# Nanobody substitutions at the surface of immunity protein Imm1

The target is the immunity protein Imm1 from Pseudonocardiaceae, possibly a single domain of it. The site is formed mostly by β-strands, bordered by loops and the acidic C-terminal tail. The binder is a 113-residue nanobody.

Target sequence: MVALRAWYDPDNDDEPIIVGTTADVDTFLDRLQADRAAMQVPPLMQLSRRDAEGWAVLHIGVNTDRGVLAHTDATGSFVTTNGTATDQPLTYDYMGHVREVPGNAEVPLDDVRRAVHEFVITNGARPTSVEWQPDEV

Starting nanobody: DVQLQASGGGSVQAGGSLRLSCVASQNIPPSFPIGWYRQVPGSQRERVALIFGDNTALAGSVEGRFTISRDNAKNSIYLQMNNLKPEDSAVYYCRADSFSGYWGQGTQVTVSS

Computed backbone of the complex, before any changes:
Amino acid sequence: MVALRAWYDPDNDDEPIIVGTTADVDTFLDRLQADRAAMQVPPLMQLSRRDAEGWAVLHIGVNTDRGVLAHTDATGSFVTTNGTATDQPLTYDYMGHVREVPGNAEVPLDDVRRAVHEFVITNGARPTSVEWQPDEV
Amino acid sequence: DVQLQASGGGSVQAGGSLRLSCVASQNIPPSFPIGWYRQVPGSQRERVALIFGDNTALAGSVEGRFTISRDNAKNSIYLQMNNLKPEDSAVYYCRADSFSGYWGQGTQVTVSS
Repeated sequence: MVALRAWYDPDNDDEPIIVGTTADVDTFLDRLQADRAAMQVPPLMQLSRRDAEGWAVLHIGVNTDRGVLAHTDATGSFVTTNGTATDQPLTYDYMGHVREVPGNAEVPLDDVRRAVHEFVITNGARPTSVEWQPDEV
Repeated sequence: DVQLQASGGGSVQAGGSLRLSCVASQNIPPSFPIGWYRQVPGSQRERVALIFGDNTALAGSVEGRFTISRDNAKNSIYLQMNNLKPEDSAVYYCRADSFSGYWGQGTQVTVSS
């Protein structure tokens, strides 16, 4: 049984929304995509697994026809890459907080959706349908 | 923005213990992972420990020796370091959001043999 925790709305930050299906997560992704038009900085949400078997955190940014993923678990942290040289960092907005990502982290939105579905189906594994680079500090 | 400040570093002999503190400038949302990182000069920062809600993770090199904990009443995250080794010498940082870029000054830990 998949029961992931979703956080997005800064005005409703006291309890997560439970996501169990790819349809549930698509509702959130559609909302981020719709909200983008009214935001100066693209929105980002969090989807997380937390149970007795382990944990993982996926941050999901949506920027019109592109987006970004960041995956963290006990073994490491990774962010998507489109394979090009690193540019100036990009900025996303997670619940009112600034998030920077590498300039080459954005991938096509269809790839973001597919990878997020994989994260839901696998209950938190790092998706294999996109390319990753280490989240270097 | 939430800012985190690390403290509690110092010099100890190998086998000793230290407890690092990380104090947030305001309440940290439950959705934010908080991590301890360390850096020796000339190297990239290494994640040592992470806490996310009730879940914790430790780097293999410190597992069994270090413990991360949270005290929500004090808006604080702690790193208990036991059985310290010279290779644990580094500047230690805490960070609420790996994407934010805010690192602060860190706190120096020096372990002599």

All structures and outcomes here come from computation, and none has been measured in an assay. Numbering is sequential along each chain rather than by an antibody scheme. Substitutions are always in the binder, and each round builds on, and is compared with, the best design so far.

## Round 1: S98M and F99Y

The model suggests that S98M with F99Y lowers affinity. In the starting CDR3, S98 hydrogen-bonds to target D135 and F99 lies against target R99. The variant cannot be placed reliably on the target, so contacts offer no explanation. The starting design stays.

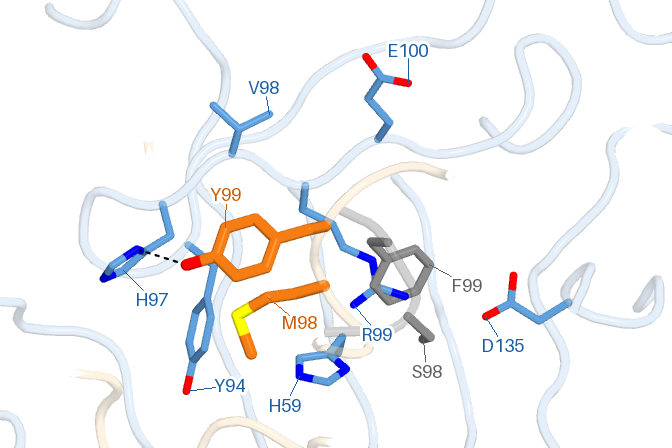
S98M and F99Y near target H59, R99 and D135, with old side chains gray, new ones orange and target residues blue. Only one of the repeated predictions is pictured each time, with dashes for its possible hydrogen bonds; only those that persist from model to model count as bonds in the text.

## Round 2: P33L

The predicted affinity of the P33L variant comes out ahead. In CDR1, proline only grazes target Q46 and V57, whereas leucine settles against target W55, V57 and T72. The longer aliphatic side chain probably fills a largely nonpolar patch that proline cannot reach. L33 is carried forward.

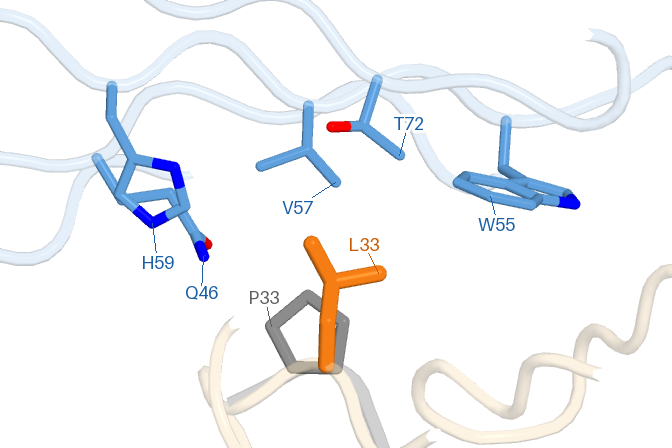
P33L with target Q46, W55, V57, H59 and T72.

## Round 3: P30K and N55D

Here P30K and N55D are examined, and predicted binding is enhanced. In CDR1, P30 rests on target W7 and D14, while lysine only skirts target D13 and D14. In CDR2, position 55 moves from target W55 to R50. Each new charge lies near an opposite one, which may help, though their contributions cannot be separated. Both are kept.

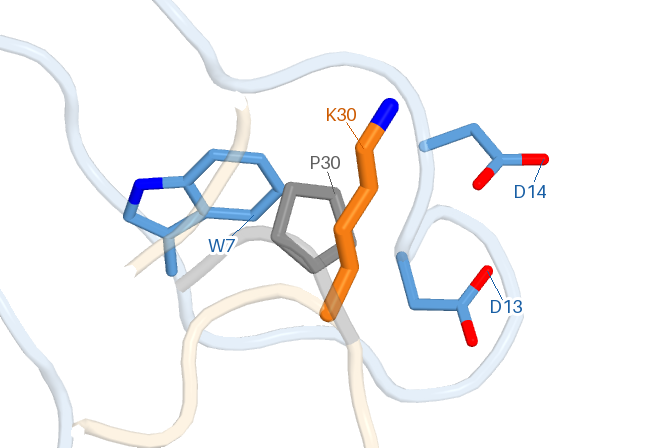
P30K with target W7, D13 and D14.

## Round 4: S31F and F32Y

According to the model, S31F with F32Y weakens binding. F31 adds contact with target M95 but cannot make serine's side-chain hydrogen bond to target Y94. Y32 hydrogen-bonds to target H97 but leaves target Y94 and R99, both touched by F32. Either loss could outweigh the gains, and the pair is dropped.

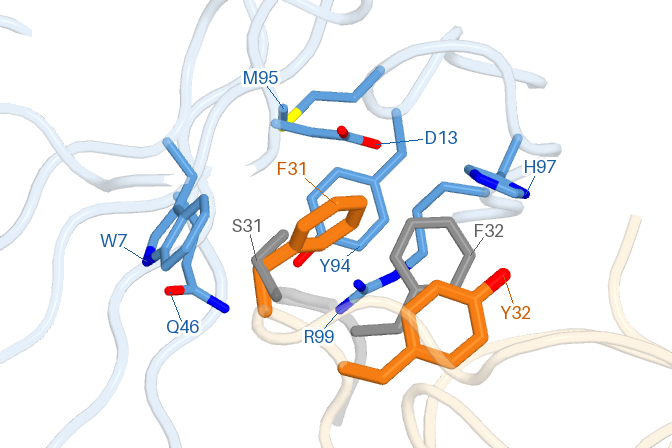
S31F and F32Y with target W7, Y94, M95, H97 and R99.

## Round 5: A57F

Set against the best design so far, A57F comes out behind in predicted affinity. Both alanine and phenylalanine at this CDR2 position meet target W55. The ring finds no new partner and may crowd its neighbor, since binder F52 loses contact with that tryptophan. Alanine stays.

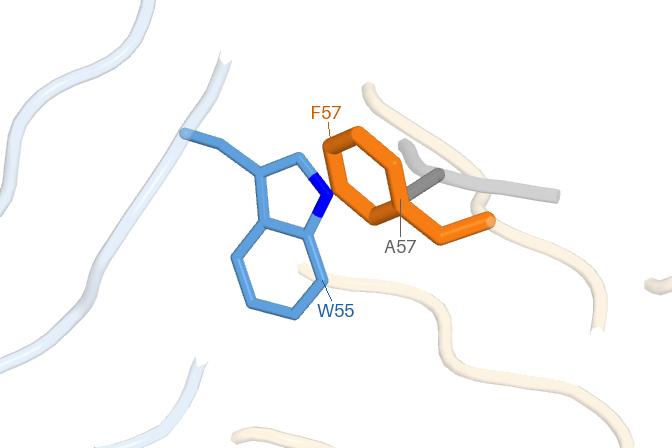
A57F beside target W55.

## Round 6: F52N and G101R

Predicted binding is diminished by F52N with G101R. In CDR2, F52 covers target W55 and V57, while asparagine makes only glancing contacts. In CDR3, R101 forms a salt bridge with target E100 where glycine had no steady partner. The new ion pair plausibly fails to repay the lost nonpolar contact, and the variant is set aside.

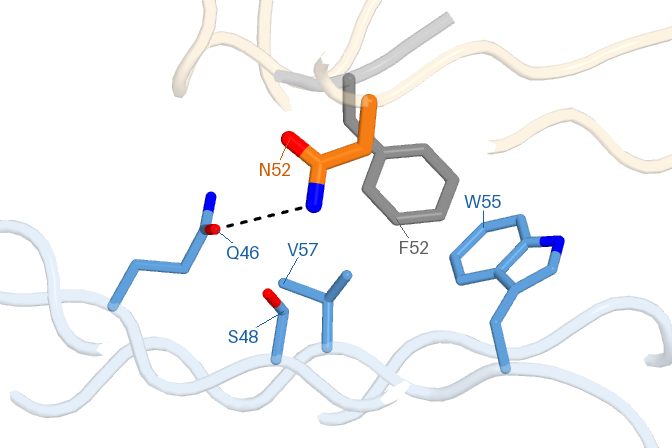
F52N with target Q46, S48, W55 and V57.

## Round 7: F52R and D55Y

The model puts affinity far lower with F52R and D55Y. R52 still reaches target V57 but not W55, and Y55 lies against target R50 as aspartate did. Adding a positive charge and removing a negative one probably suits this arginine-bearing region poorly. Neither is kept.

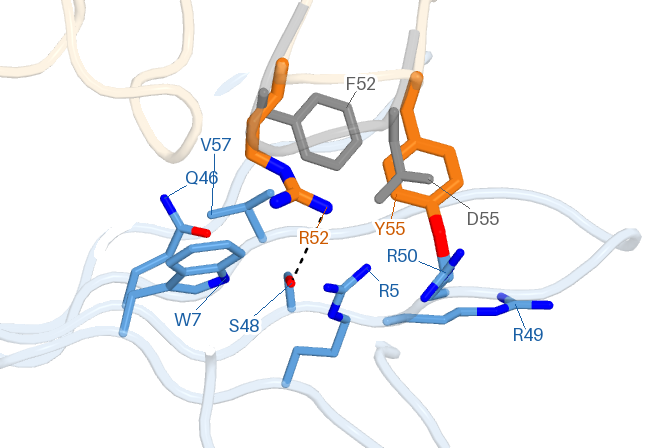
F52R and D55Y with target R5, S48, R50 and V57.

## Round 8: K30R and D55S

The K30R and D55S variant falls behind in computed affinity. R30 engages the target more than lysine did, with a backbone hydrogen bond to D13 and a salt bridge to D14. S55 stays beside target R50, but without a charge. That lost attraction may be the cost, and K30 and D55 remain.

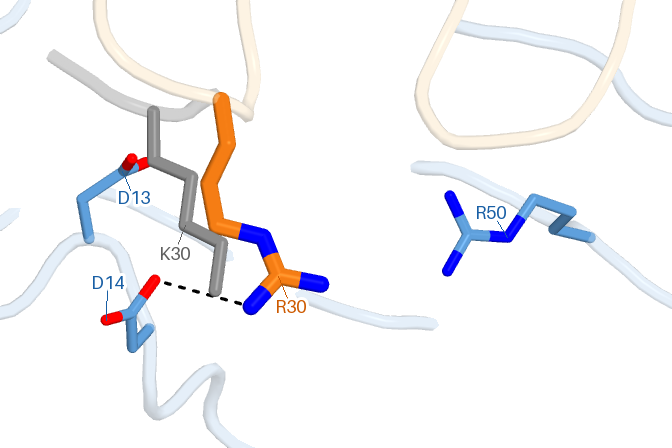
K30R with target D13, D14 and R50.

## Round 9: T56A and S100T

With T56A and S100T, predicted binding is reduced. In CDR2, A56 loses threonine's backbone hydrogen bond to target R50 and merely brushes target W55. In CDR3, T100 keeps serine's contact with target E100 and adds a hydrogen bond to its backbone. The exchange appears unfavorable and is not adopted.

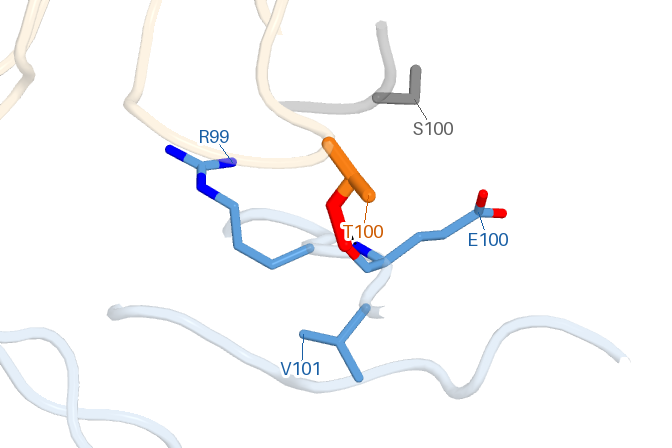
S100T with target R99, E100 and V101.

## Round 10: P29T and R95M

The model suggests that P29T with R95M leaves affinity much lower. In CDR1, P29 sits against target M95 and H97, and threonine leaves both. At the base of CDR3, R95 touches target V137 and hydrogen-bonds to its backbone, while methionine finds no lasting partner. Releasing the loop contact and the tail together likely explains the drop, and both substitutions are discarded.

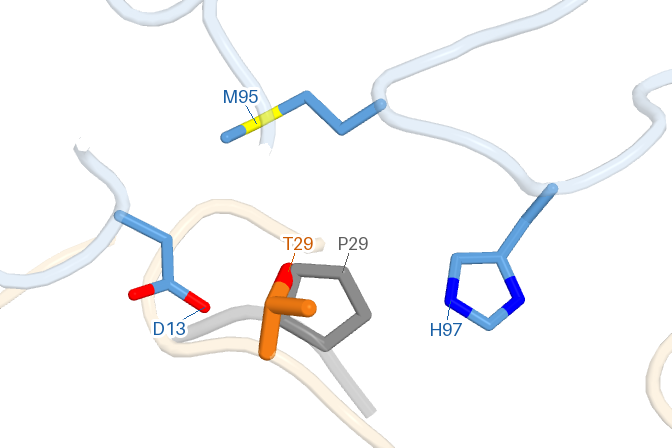
P29T with target D13, M95 and H97.

## Round 11: F32I and S100V

Predicted affinity for F32I with S100V trails by a wide margin. I32 retains target Y94 and H97 but loses R99, and V100 has a looser hold on target E100 than serine had. A flat ring may span this surface better than a branched chain, though either substitution could be responsible. The pair is dropped.

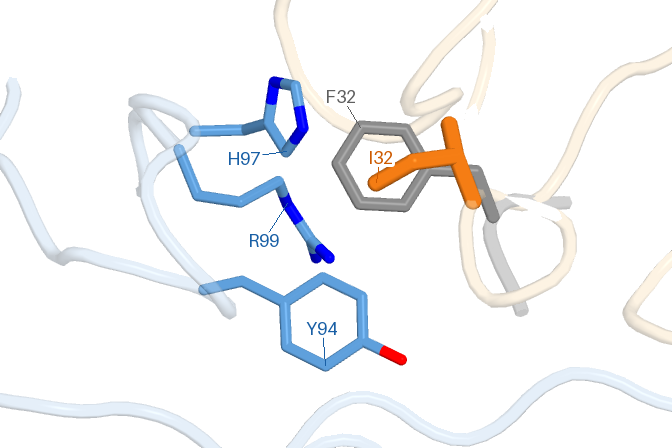
F32I with target Y94, H97 and R99.

## Round 12: F52M and S98G

Here F52M and S98G are examined, and modelled binding is weakened. Methionine leaves target W55 and V57 for W7, Q46, S48 and R50. Position 98 makes only faint contacts as either serine or glycine. The result hints that a flexible nonpolar chain does not replace the ring at 52. Neither change is retained.

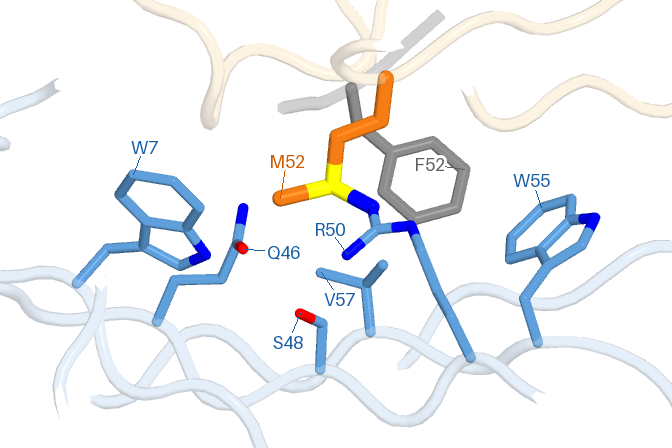
F52M with target W7, Q46, S48, R50, W55 and V57.

## Round 13: F52V

In the model, F52V leaves affinity far lower than before. Valine loses target W55 and scarcely reaches V57, and binder L33 also slips off target V57. This lone substitution ties the loss to position 52, where size and shape appear to matter beyond hydrophobicity. Phenylalanine stays.

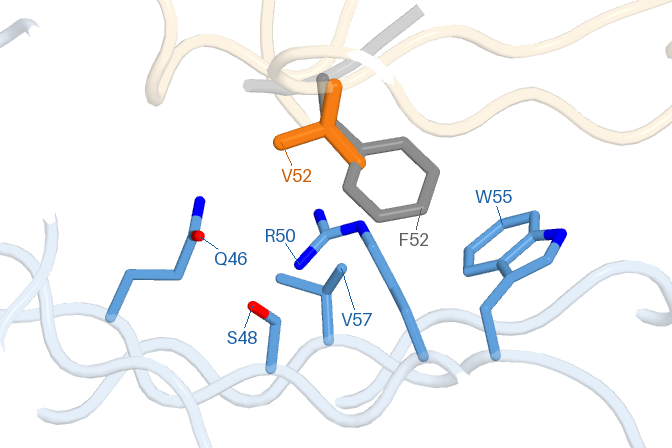
F52V with target Q46, R50, W55 and V57.

## Round 14: D97G and S98P

The D97G and S98P variant comes out ahead in predicted affinity. In CDR3, D97 has no steady partner and S98 only light contacts. G97 and P98 both form backbone hydrogen bonds to target R99, and the proline ring nestles against target H59 and A70. Binder D1 also gains target R99 and E100, and binder N27 bonds to target H97.

Glycine permits unusual backbone angles and proline restricts them, so together they may shape the loop to fit the target strand. Both are carried forward.

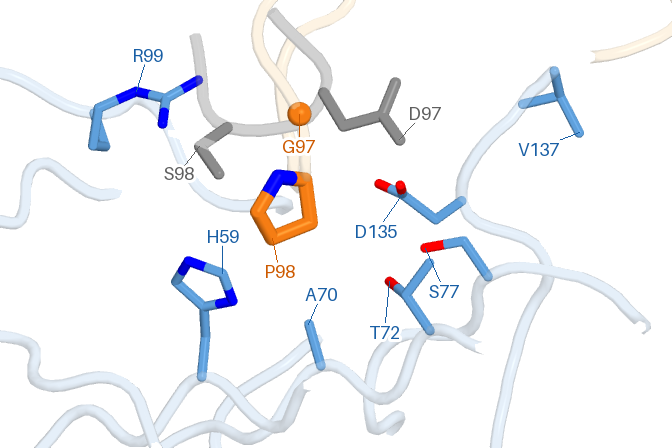
D97G and S98P with target H59, A70, R99 and D135.

## Round 15: P29L and F52K

Predicted binding is sharply diminished by P29L with F52K. Leucine gives up proline's contacts with target M95 and H97. Lysine hydrogen-bonds to target Q46 and touches W7, but leaves S48, W55 and V57. The new bond seems a poor trade for the surfaces uncovered, and the pair is discarded.

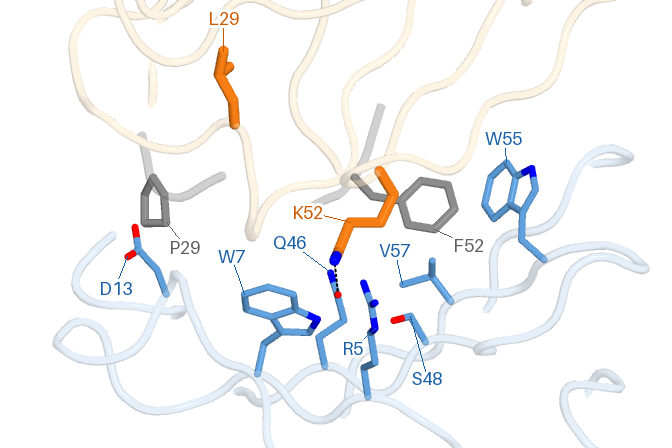
P29L and F52K with target W7, Q46, W55 and V57.

## Round 16: S31A and P98L

The model gives S31A with P98L a lower affinity. A31 still touches target W7 but lacks the hydroxyl that bonds to target Y94. L98 keeps target H59 and A70 but loses the backbone bond to R99, and the bonds from binder D1 and N27 also disappear. Nonpolar contact alone seems insufficient here, so S31 and P98 stay.

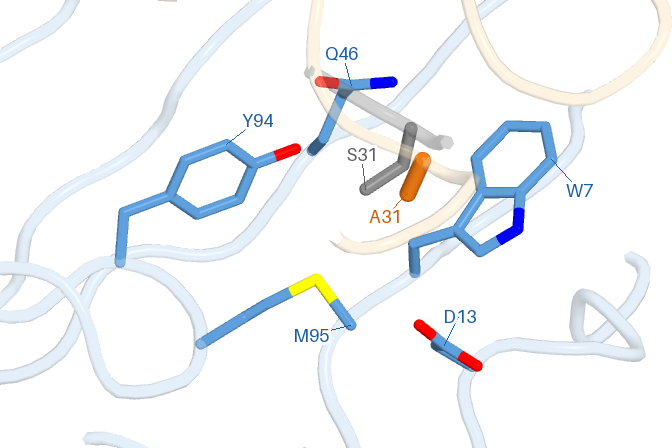
S31A with target W7, Q46, Y94 and M95.

## Round 17: S31T and R95K

The computed affinity of S31T with R95K falls far behind. Threonine preserves the hydrogen bond to target Y94 and adds nonpolar contact, though it loses a backbone bond to target D13. R95, which now holds target D135 by a salt bridge and a hydrogen bond, becomes a lysine that hardly meets it. Arginine's reach and guanidinium group may be what is missed, although this pairing cannot establish that. Neither is kept.

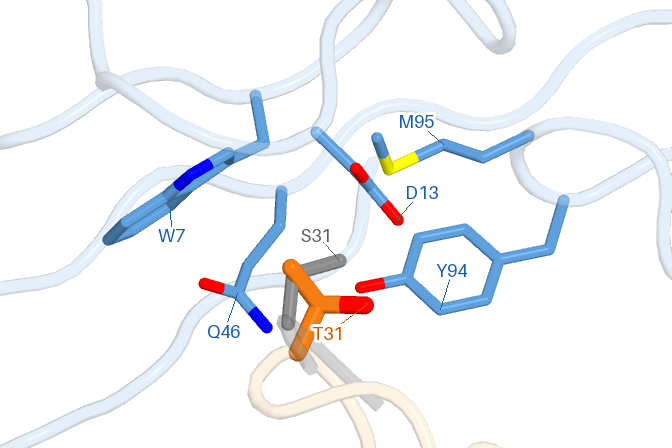
S31T with target W7, D13, Y94 and M95.

## Round 18: L50V and G101R

Here L50V and G101R are examined, and predicted binding is enhanced. In CDR2, valine touches target W55 as leucine did, and binder F52 gains contact with target R50. R101 only brushes target P89, without the salt bridge it formed in round 6. The smaller V50 may let CDR2 settle, but the contacts do not clearly explain the gain. Both are kept.

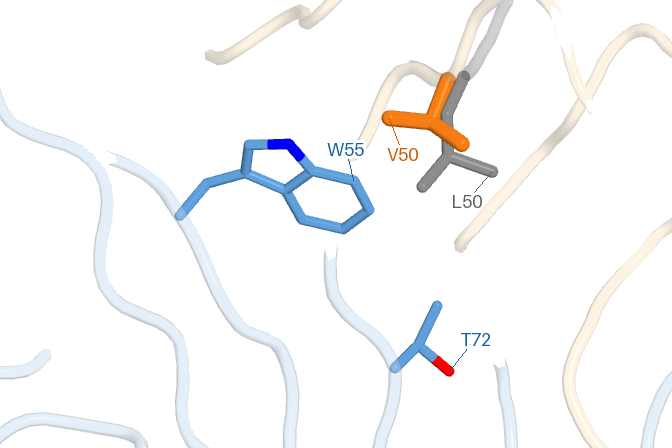
L50V with target W55 and T72.

## The final design

The round 18 variant is the best overall, carrying P30K, P33L, L50V, N55D, D97G, S98P and G101R. Its predicted affinity is far above that of the start, and its interface is modelled with confidence.

Final nanobody: DVQLQASGGGSVQAGGSLRLSCVASQNIPKSFLIGWYRQVPGSQRERVAVIFGDDTALAGSVEGRFTISRDNAKNSIYLQMNNLKPEDSAVYYCRAGPFSRYWGQGTQVTVSS

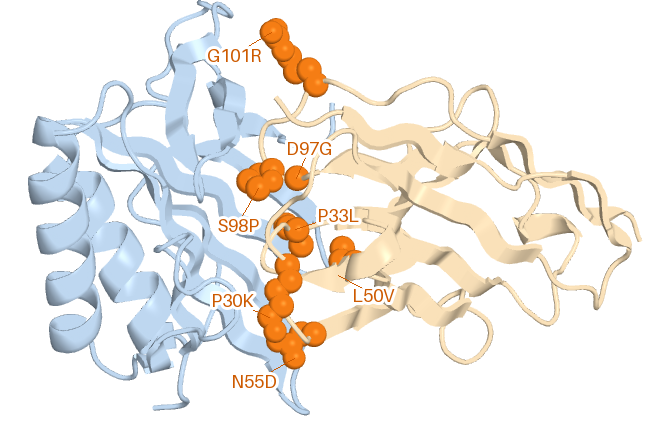
The final complex, with the target pale blue, the binder pale orange and side chains that differ from the start as orange spheres.

## What the target wants from a binder

The predictions favor nonpolar cover for target W55 and V57, with leucine at binder position 33, phenylalanine at 52, and modest side chains at 50 and 57. Only positions 33, 52 and 57 were tested alone, so the remaining preferences are less certain.

In CDR1, they favor P29, S31 and F32 against target Y94, M95 and H97, with a small hydroxyl-bearing residue at 31. In CDR3, they favor G97 and P98, which bring the backbone to target R99. In the final model, binder F99 lies among target L44, H59, A70, V79 and V101.

Around the edge, they favor complementary charges: binder K30 near target D14, binder D55 by target R5 and R50, and binder R95 on the acidic tail.

The changes to avoid, on these predictions, are replacing the ring at 52, adding bulk at 57, and giving up P29, P98 or R95. A new salt bridge or hydrogen bond is no guarantee of improvement, since several variants gain one and still fall in predicted affinity.